Designing an antibody Fv against the carbon storage regulator

Target, the carbon storage regulator from Gammaproteobacteria: MGFLILSRREGEGITLSLKADYPAEELIRQLREGGIRILVTDIIGNQARVGIEAPRGVLIVRDELKTAPKG

Starting Fv: VH: EVQLVQSGAEVKKPGASVKVSCKASGYLFRYYGIHWVRQAPGQGLEWIGGIDLIYGETKYRQKFQGRVTMTADTSTSTVYMELSSLRSEDTAVYYCARAFKVQPEDEDSIILDVWGQGTLVTVSS VL: DVQVTQSPSSLSASVGDRVTITCRSSQSIQNSYGVNALSWYLHKPGKAPQLLIYEASNRASGVPDRFSGSGSGTDFTLTISSLQPEDFATYYCMQSYDGSLTFGQGTKVEIK

The predicted pose of the binder on its target:
């Protein structure tokens, strides 16, 4: 299980997807045990801090970064 | 509101230890890290280290490794920094700051968004 | 550790002036998603430091529009478009790319 915090303004999104080469059976097991937890950890002016706790096989990306060149 | 309130000023002799507290309020304490930064007289800001409260992990700048310990008490929403074997060059204002990491997975960006008021530690013979 | 160097070390300016401060890292601090691990802080004597800009260009909540950040890779800039009396302070950039936090030496902005 991993945890991260993202900053999001109105209209900004987050995409959760399956990491390549992660064992699907293990991901299903982890999802059955703990699921994916999303919570607002803070609200600061026009920004929300969004906490996401998810299995390691879940890729979590801010939507504006999905089209960025990868190193 | 989000606040970090630090313990009061300390005067110490060389060779002693100091333990500075940082009490957090107004946010979900366990979901953010706390980092420590100091400023010696006439100098800039210097990072000391930080503690992650979800996993209990600490990271210290190498020059402080072996002299610094950071701990947390979740029941009081308080983080402590203890610096041992004090020298005159450890005289500084010590700040705690709330930290969070933002993706990507392997290359985290650490951001210090809320700071405590600072604690003056004076080391004099 | 990644090092960052600010320029200038100090400057004198008048209210209303445009102020530019640069920060250069010893290596690229841009990750594979194009995100730059650079933030800018304001510090006045007797006060706590204050976050201004994160990820090179994102203004923190409550920070006035006159503050902007730009740059990528190794070269970064903080711009104050029209200096106000409350902006006389020391400014620090900070990198956090490798999990270590490194501050620049600071830029003191003084009243002319």
């Amino acid at each position: 299980m991993g945890f991260l915090i993202l900053s999001r303004r109105e209209g900004e999104g987050i995409t959760l997807s399956l990491k390549a080469d992660y064992p699907a059976e293990e991901l299903i097991r982890q999802l059955r045990e703990g699921g994916i937890r999303i919570l607002v950890t803070d609200i600061i002016g026009n920004q929300a801090r969004v906490g996401i706790e998810a299995p390691r096989g879940v890729l979590i990306v801010r939507d504006e970064l999905k089209t960025a060149p990868k190193g | 509101e989000v606040q970090l309130v630090q313990s009061g000023a300390e005067v110490k002799k060389p060779g002693a230890s100091v333990k500075v507290s940082c009490k957090a309020s107004g946010y979900l304490f366990r979901y953010y890290g706390i980092h420590w930064v100091r400023q010696a007289p006439g100098q800039g800001l210097e990072w000391i280290g930080g503690i992650d409260l979800i996993y209990g992990e600490t990271k210290y700048r190498q020059k402080f490794q072996g002299r610094v310990t950071m701990t947390a008490d979740t029941s009081t929403s308080t983080v402590y920094m203890e610096l041992s074997s004090l020298r005159s060059e450890d005289t500084a204002v010590y700040y705690c700051a709330r930290a969070f990491k933002v993706q990507p997975e392997d290359e985290d960006s650490i951001i210090l968004d809320v700071w405590g008021q600072g604690t003056l530690v004076t080391v004099s013979s | 550790d990644v090092q960052v160097t600010q320029s200038p070390s100090s400057l004198s300016a008048s209210v209303g002036d445009r102020v530019t401060i640069t920060c250069r890292s010893s290596q690229s601090i841009q990750n594979s998603y194009g995100v730059n691990a650079l933030s800018w802080y304001l510090h006045k004597p007797g006060k706590a430091p204050q976050l201004l800009i994160y990820e090179a260009s994102n203004r923190a909540s409550g920070v006035p529009d006159r503050f902007s950040g730009s740059g990528s890779g190794t070269d970064f800039t903080l711009t104050i478009s029209s200096l106000q009396p409350e902006d006389f302070a020391t400014y620090y950039c900070m990198q956090s790319y490798d999990g270590s936090l490194t501050f620049g030496q600071g830029t003191k902005v003084e009243i002319k």

Antibody residues are marked HC (heavy chain) or LC (light chain) and numbered sequentially along each chain; unmarked residues are the target's. The site lay mostly on the target's strands. The heavy chain covered F3, I5, L39 and T41 and formed salt bridges with K19, D42 and R49, while the light chain reached I44, Q47, R62 and L65. Binding was never measured, and all structures and outcomes here are computed predictions.

1. HC Y31W and HC R98D together underperformed the starting design in silico. The tyrosine had rested against F3, L39 and T41 and hydrogen-bonded to R37, while the arginine had paired with D42. The variant could not be placed reliably. An aspartate might repel D42, but this trial did not separate the substitutions.

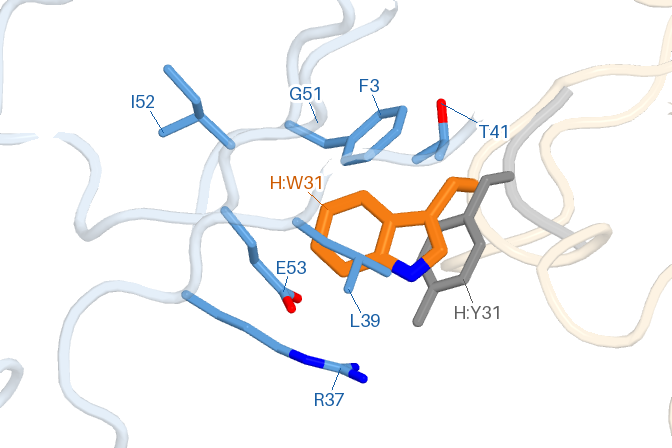
HC Y31W near F3, R37, L39 and T41, with the old side chain gray, the new one orange and target residues blue. Throughout, dashed lines are the polar contacts of just the one model drawn; only those that persist from model to model count as bonds in the text.

2. HC Y32S was predicted to impair binding. This CDR-H1 tyrosine had lain against I5 and T41 and hydrogen-bonded to T41. No dependable pose emerged for the variant, but serine was probably too short to cover that surface.

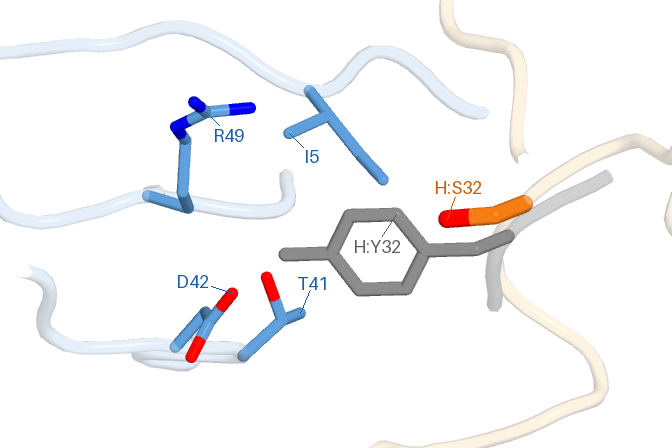
HC Y32S near I5, T41, D42 and R49.

3. With HC E105Y in CDR-H3, predicted binding was essentially unchanged, and the substitution was not kept. A salt bridge to K19 gave way to contacts with G2 and R56 and a hydrogen bond to the P55 backbone, apparently an even trade.

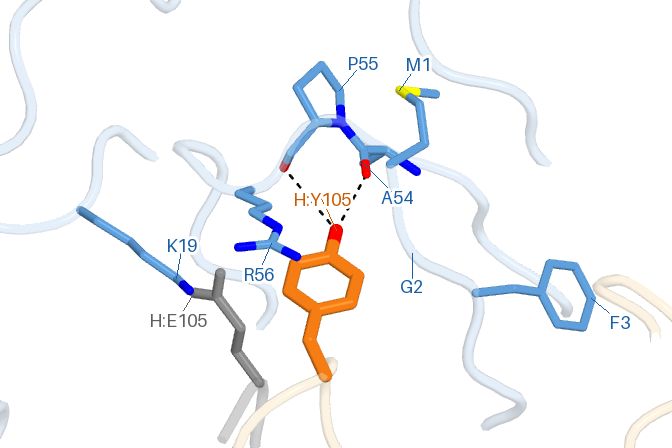
HC E105Y near G2, K19, P55 and R56, with the old binder overlaid on the new pose.

4. HC V102N improved predicted binding and gave the best design so far. Valine had only grazed I5, L6 and R62. Asparagine hydrogen-bonded to the S7 backbone and leaned on R62, while its own backbone bonded to R62 and the I5 backbone. A small polar residue seemed to help CDR-H3 pair with this strand.

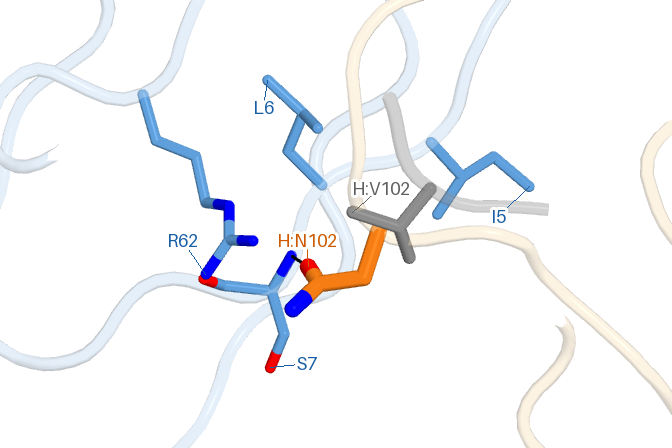
HC V102N near I5, L6, S7 and R62.

5. LC S32L was predicted to be harmless but no help, so serine stayed. At this CDR-L1 position, serine skimmed P69 and K70, and leucine skimmed only K70, probably leaving it little surface to bury.

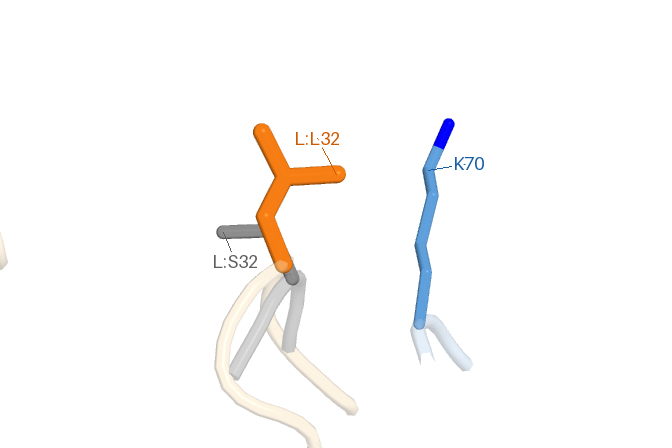
LC S32L near K70.

6. LC Y33W with LC R59E outperformed the best design so far in silico, and both were kept. Where tyrosine had contacted L65, the broader tryptophan reached L59, V61, L65 and K70. LC position 59 kept its backbone hydrogen bonds to R9 and Q47. Better hydrophobic coverage or a friendlier charge near R9 could each have contributed.

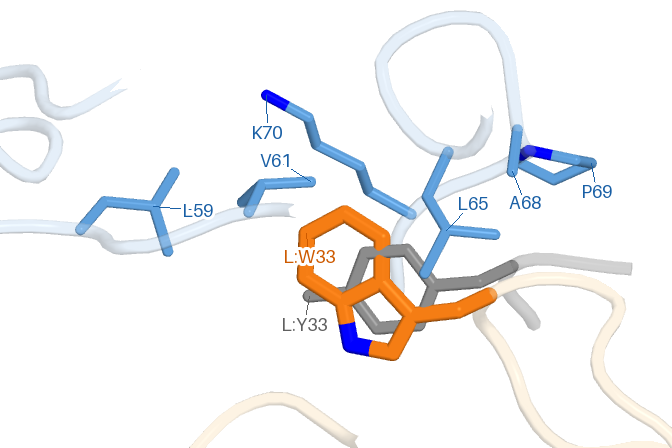
LC Y33W near L59, V61, L65 and K70.

7. Combining HC L28W, HC R98S and HC E105G greatly reduced predicted binding. Tryptophan added L39 to the existing T41 contact, but serine gave up the D42 salt bridge and glycine those with K19 and R56. HC Y55 also lost its bond to the F3 backbone. The missing charge pairs plausibly outweighed any added packing.

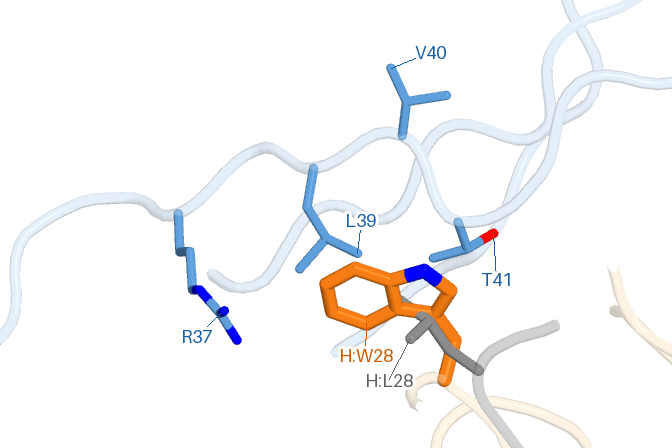
HC L28W near R37, L39 and T41.

8. The reversion HC N102V was predicted to be harmful. The hydrogen bonds to S7 and R62 disappeared, leaving valine loosely beside L4, I5, L6 and R62. This supported the interpretation of trial 4.

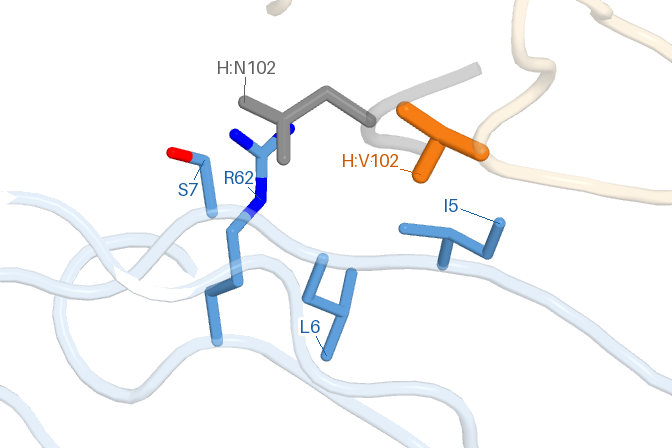
HC N102V near I5, L6, S7 and R62.

9. HC N102W plus the reversion LC W33Y underperformed by a wide margin in silico. The new tryptophan lay against L6 and R62 without asparagine's hydrogen bonds, and the tyrosine only brushed L59 and L65. Contacts from HC Y32 to R49 and from HC E105 to R56 also vanished. Either substitution could have contributed.

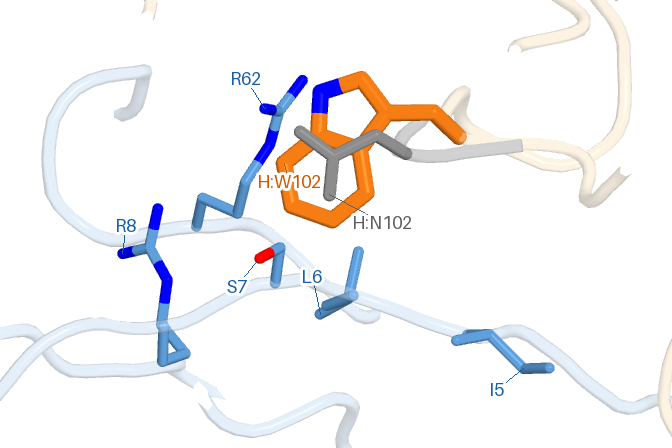
HC N102W near L6, S7 and R62.

10. Predicted binding was reduced by HC Y31L, HC Q103F and HC E105H together. Leucine held F3 and T41 but lost L39 and the R37 hydrogen bond. Phenylalanine, like the glutamine before it, hardly engaged the target. Histidine replaced salt bridges to K19 and R56 with a hydrogen bond to R56. No single cause was isolated.

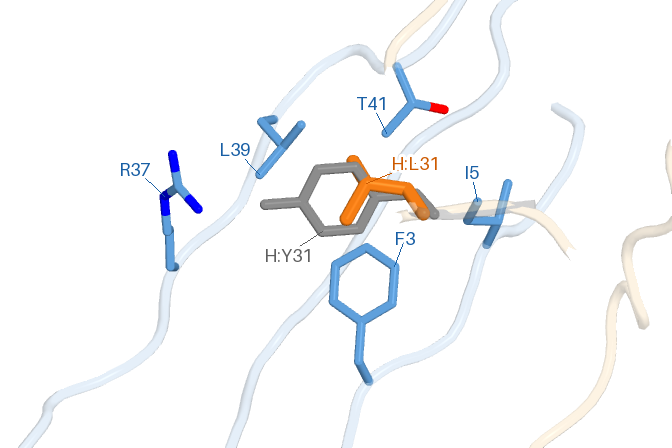
HC Y31L near F3, R37, L39 and T41.

11. HC Q103V was predicted to improve binding and was carried forward. Both residues made only glancing contact with L4, L6 and R62, but the neighbouring HC N102 regained its backbone bond to I5, which had lapsed in the intervening models. Beta-branched valine favors extended backbones and may have steadied that pairing.

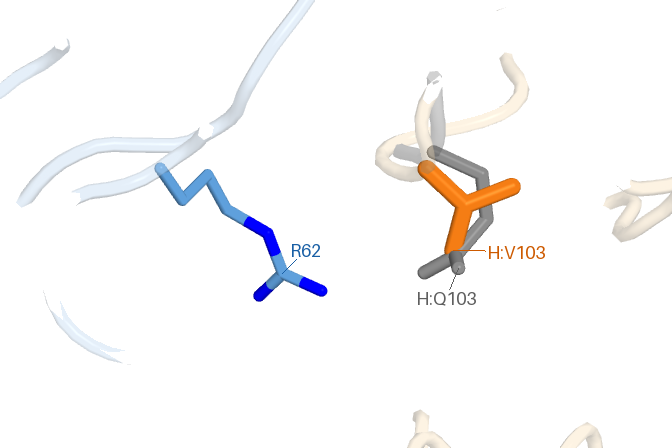
HC Q103V near R62.

12. HC G26T, HC L28I and LC S100P were jointly predicted to be helpful, and all entered the best design so far. Isoleucine contacted T41 as leucine had, and the other positions made no lasting target contact before or after. HC R30 no longer sat close to R37, perhaps easing repulsion, but the direct contacts did not explain the gain.

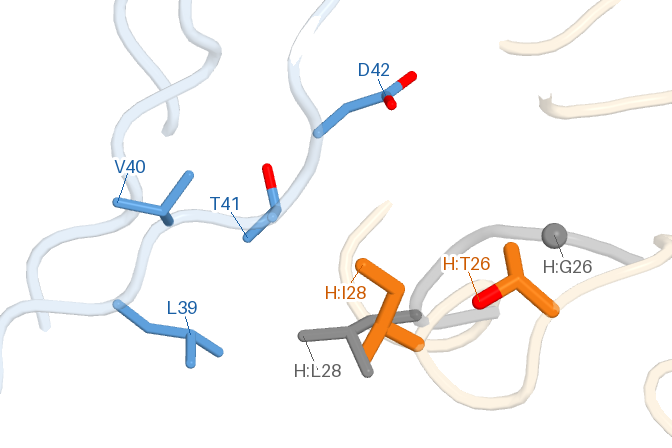
HC L28I and HC G26T near L39, V40, T41 and D42.

13. LC S61K in CDR-L2 underperformed in silico. Serine had touched I44 and Q47 and hydrogen-bonded to the I44 backbone. Lysine lay against I44 and G45 without that bond, suggesting that a short hydroxyl side chain fitted better.

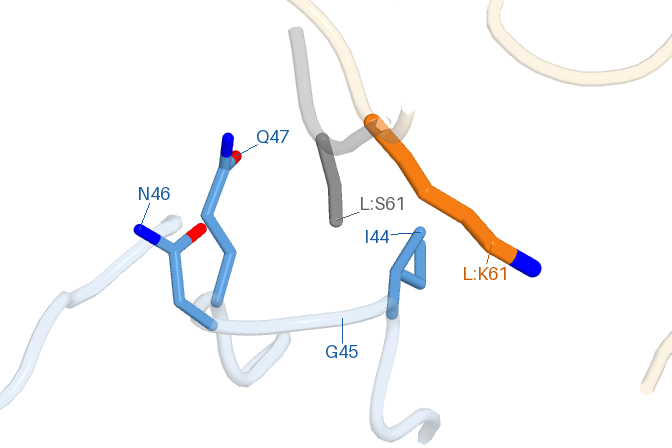
LC S61K near I44, G45 and Q47.

14. HC R98Y was predicted to impair binding severely. The D42 salt bridge became a hydrogen bond, HC Y32 lost contact with R49, and HC N102 lost its backbone bond to I5. Arginine's pairing with D42 appeared well worth its closeness to the positive R49.

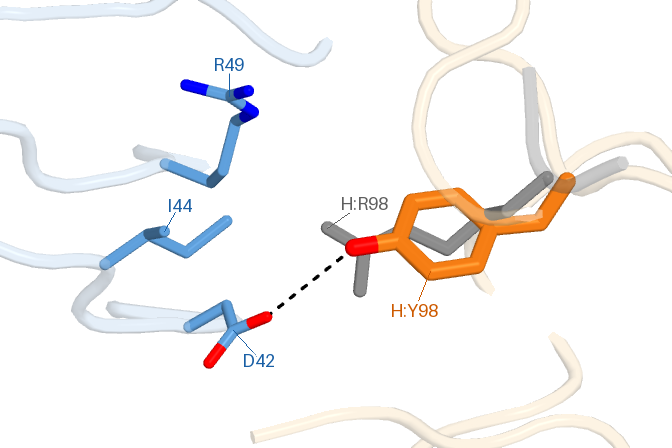
HC R98Y near D42, I44 and R49.

15. HC N102W, this time alone, sharply reduced predicted binding. Tryptophan merely grazed L4, L6 and R62 and made none of asparagine's hydrogen bonds, although HC K101 took over the I5 backbone pairing. HC F100 lost S7, HC K101 lost L4 and LC W33 lost L65, suggesting that the bulky ring shifted the surrounding interface.

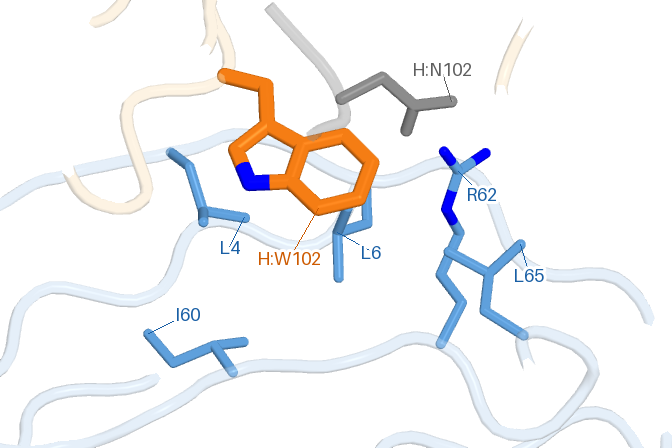
HC N102W near L4, L6, R62 and L65, with the old binder overlaid on the new pose.

16. HC Y32F with LC A60I was predicted to be harmful. Phenylalanine stayed against I5 and T41 but lost the T41 hydrogen bond and the R49 contact. Isoleucine, like alanine, scarcely reached the target. The missing hydroxyl was a plausible cause, though it was not tested alone.

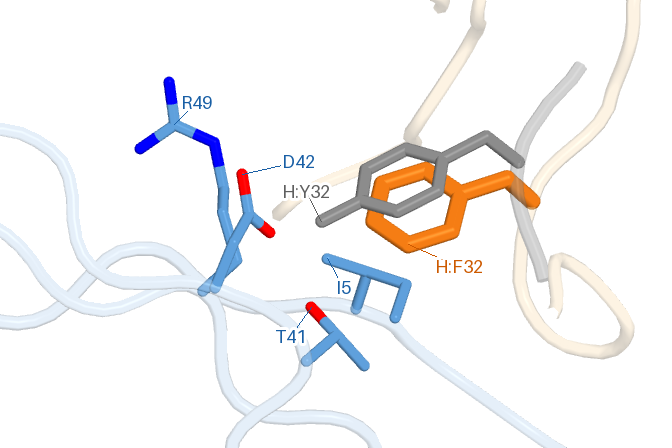
HC Y32F near I5, T41, D42 and R49.

17. HC Y32R underperformed heavily in silico. Arginine kept the I5 contact and T41 hydrogen bond and even paired with D42, but it brought positive charge close to R49. HC Y31, HC Y55 and HC F100 lost contacts with T41, F3 and I5, respectively. The new salt bridge apparently could not offset the repulsion and lost packing.

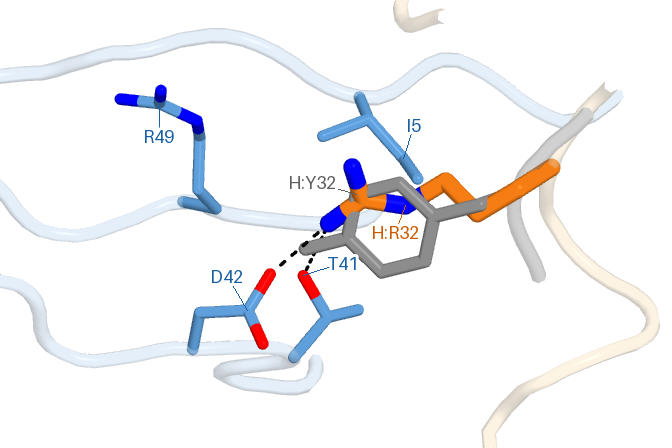
HC Y32R near I5, T41, D42 and R49.

The best design overall came from trial 12 and carried HC G26T, HC L28I, HC V102N, HC Q103V, LC Y33W, LC R59E and LC S100P. It far outperformed the start in silico, and its interface was predicted with confidence.

Final Fv: VH: EVQLVQSGAEVKKPGASVKVSCKASTYIFRYYGIHWVRQAPGQGLEWIGGIDLIYGETKYRQKFQGRVTMTADTSTSTVYMELSSLRSEDTAVYYCARAFKNVPEDEDSIILDVWGQGTLVTVSS VL: DVQVTQSPSSLSASVGDRVTITCRSSQSIQNSWGVNALSWYLHKPGKAPQLLIYEASNEASGVPDRFSGSGSGTDFTLTISSLQPEDFATYYCMQSYDGPLTFGQGTKVEIK

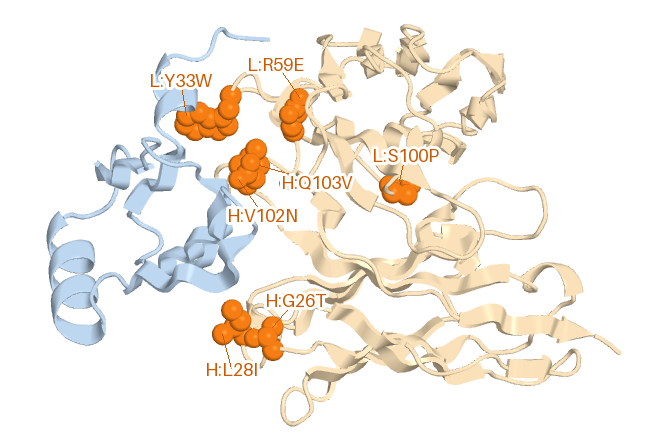
The final complex, with the target pale blue, the binder pale orange and side chains that differ from the start as orange spheres.

For this target, the predictions favored a CDR-H3 that paired with the strand around I5 and S7, using small, polar HC N102 followed by beta-branched HC V103. They also favored positive HC R98 opposite D42, the ring and hydroxyl of HC Y32 over I5 and T41, and the short hydroxyl of LC S61 at I44. Aromatic coverage by HC Y31 at F3 and L39, and by LC W33 at L59, V61 and L65, looked useful, though both were varied only alongside other substitutions. Acidic HC D113 and LC E55 paired with R49 and R62 but went untested, whereas HC E105 tolerated tyrosine.

The predictions argued against valine or tryptophan at HC 102, lysine at LC 61, and giving up HC R98 or HC Y32. A larger side chain or an extra salt bridge was not favored when it came at the cost of established hydrogen bonds and neighbouring contacts.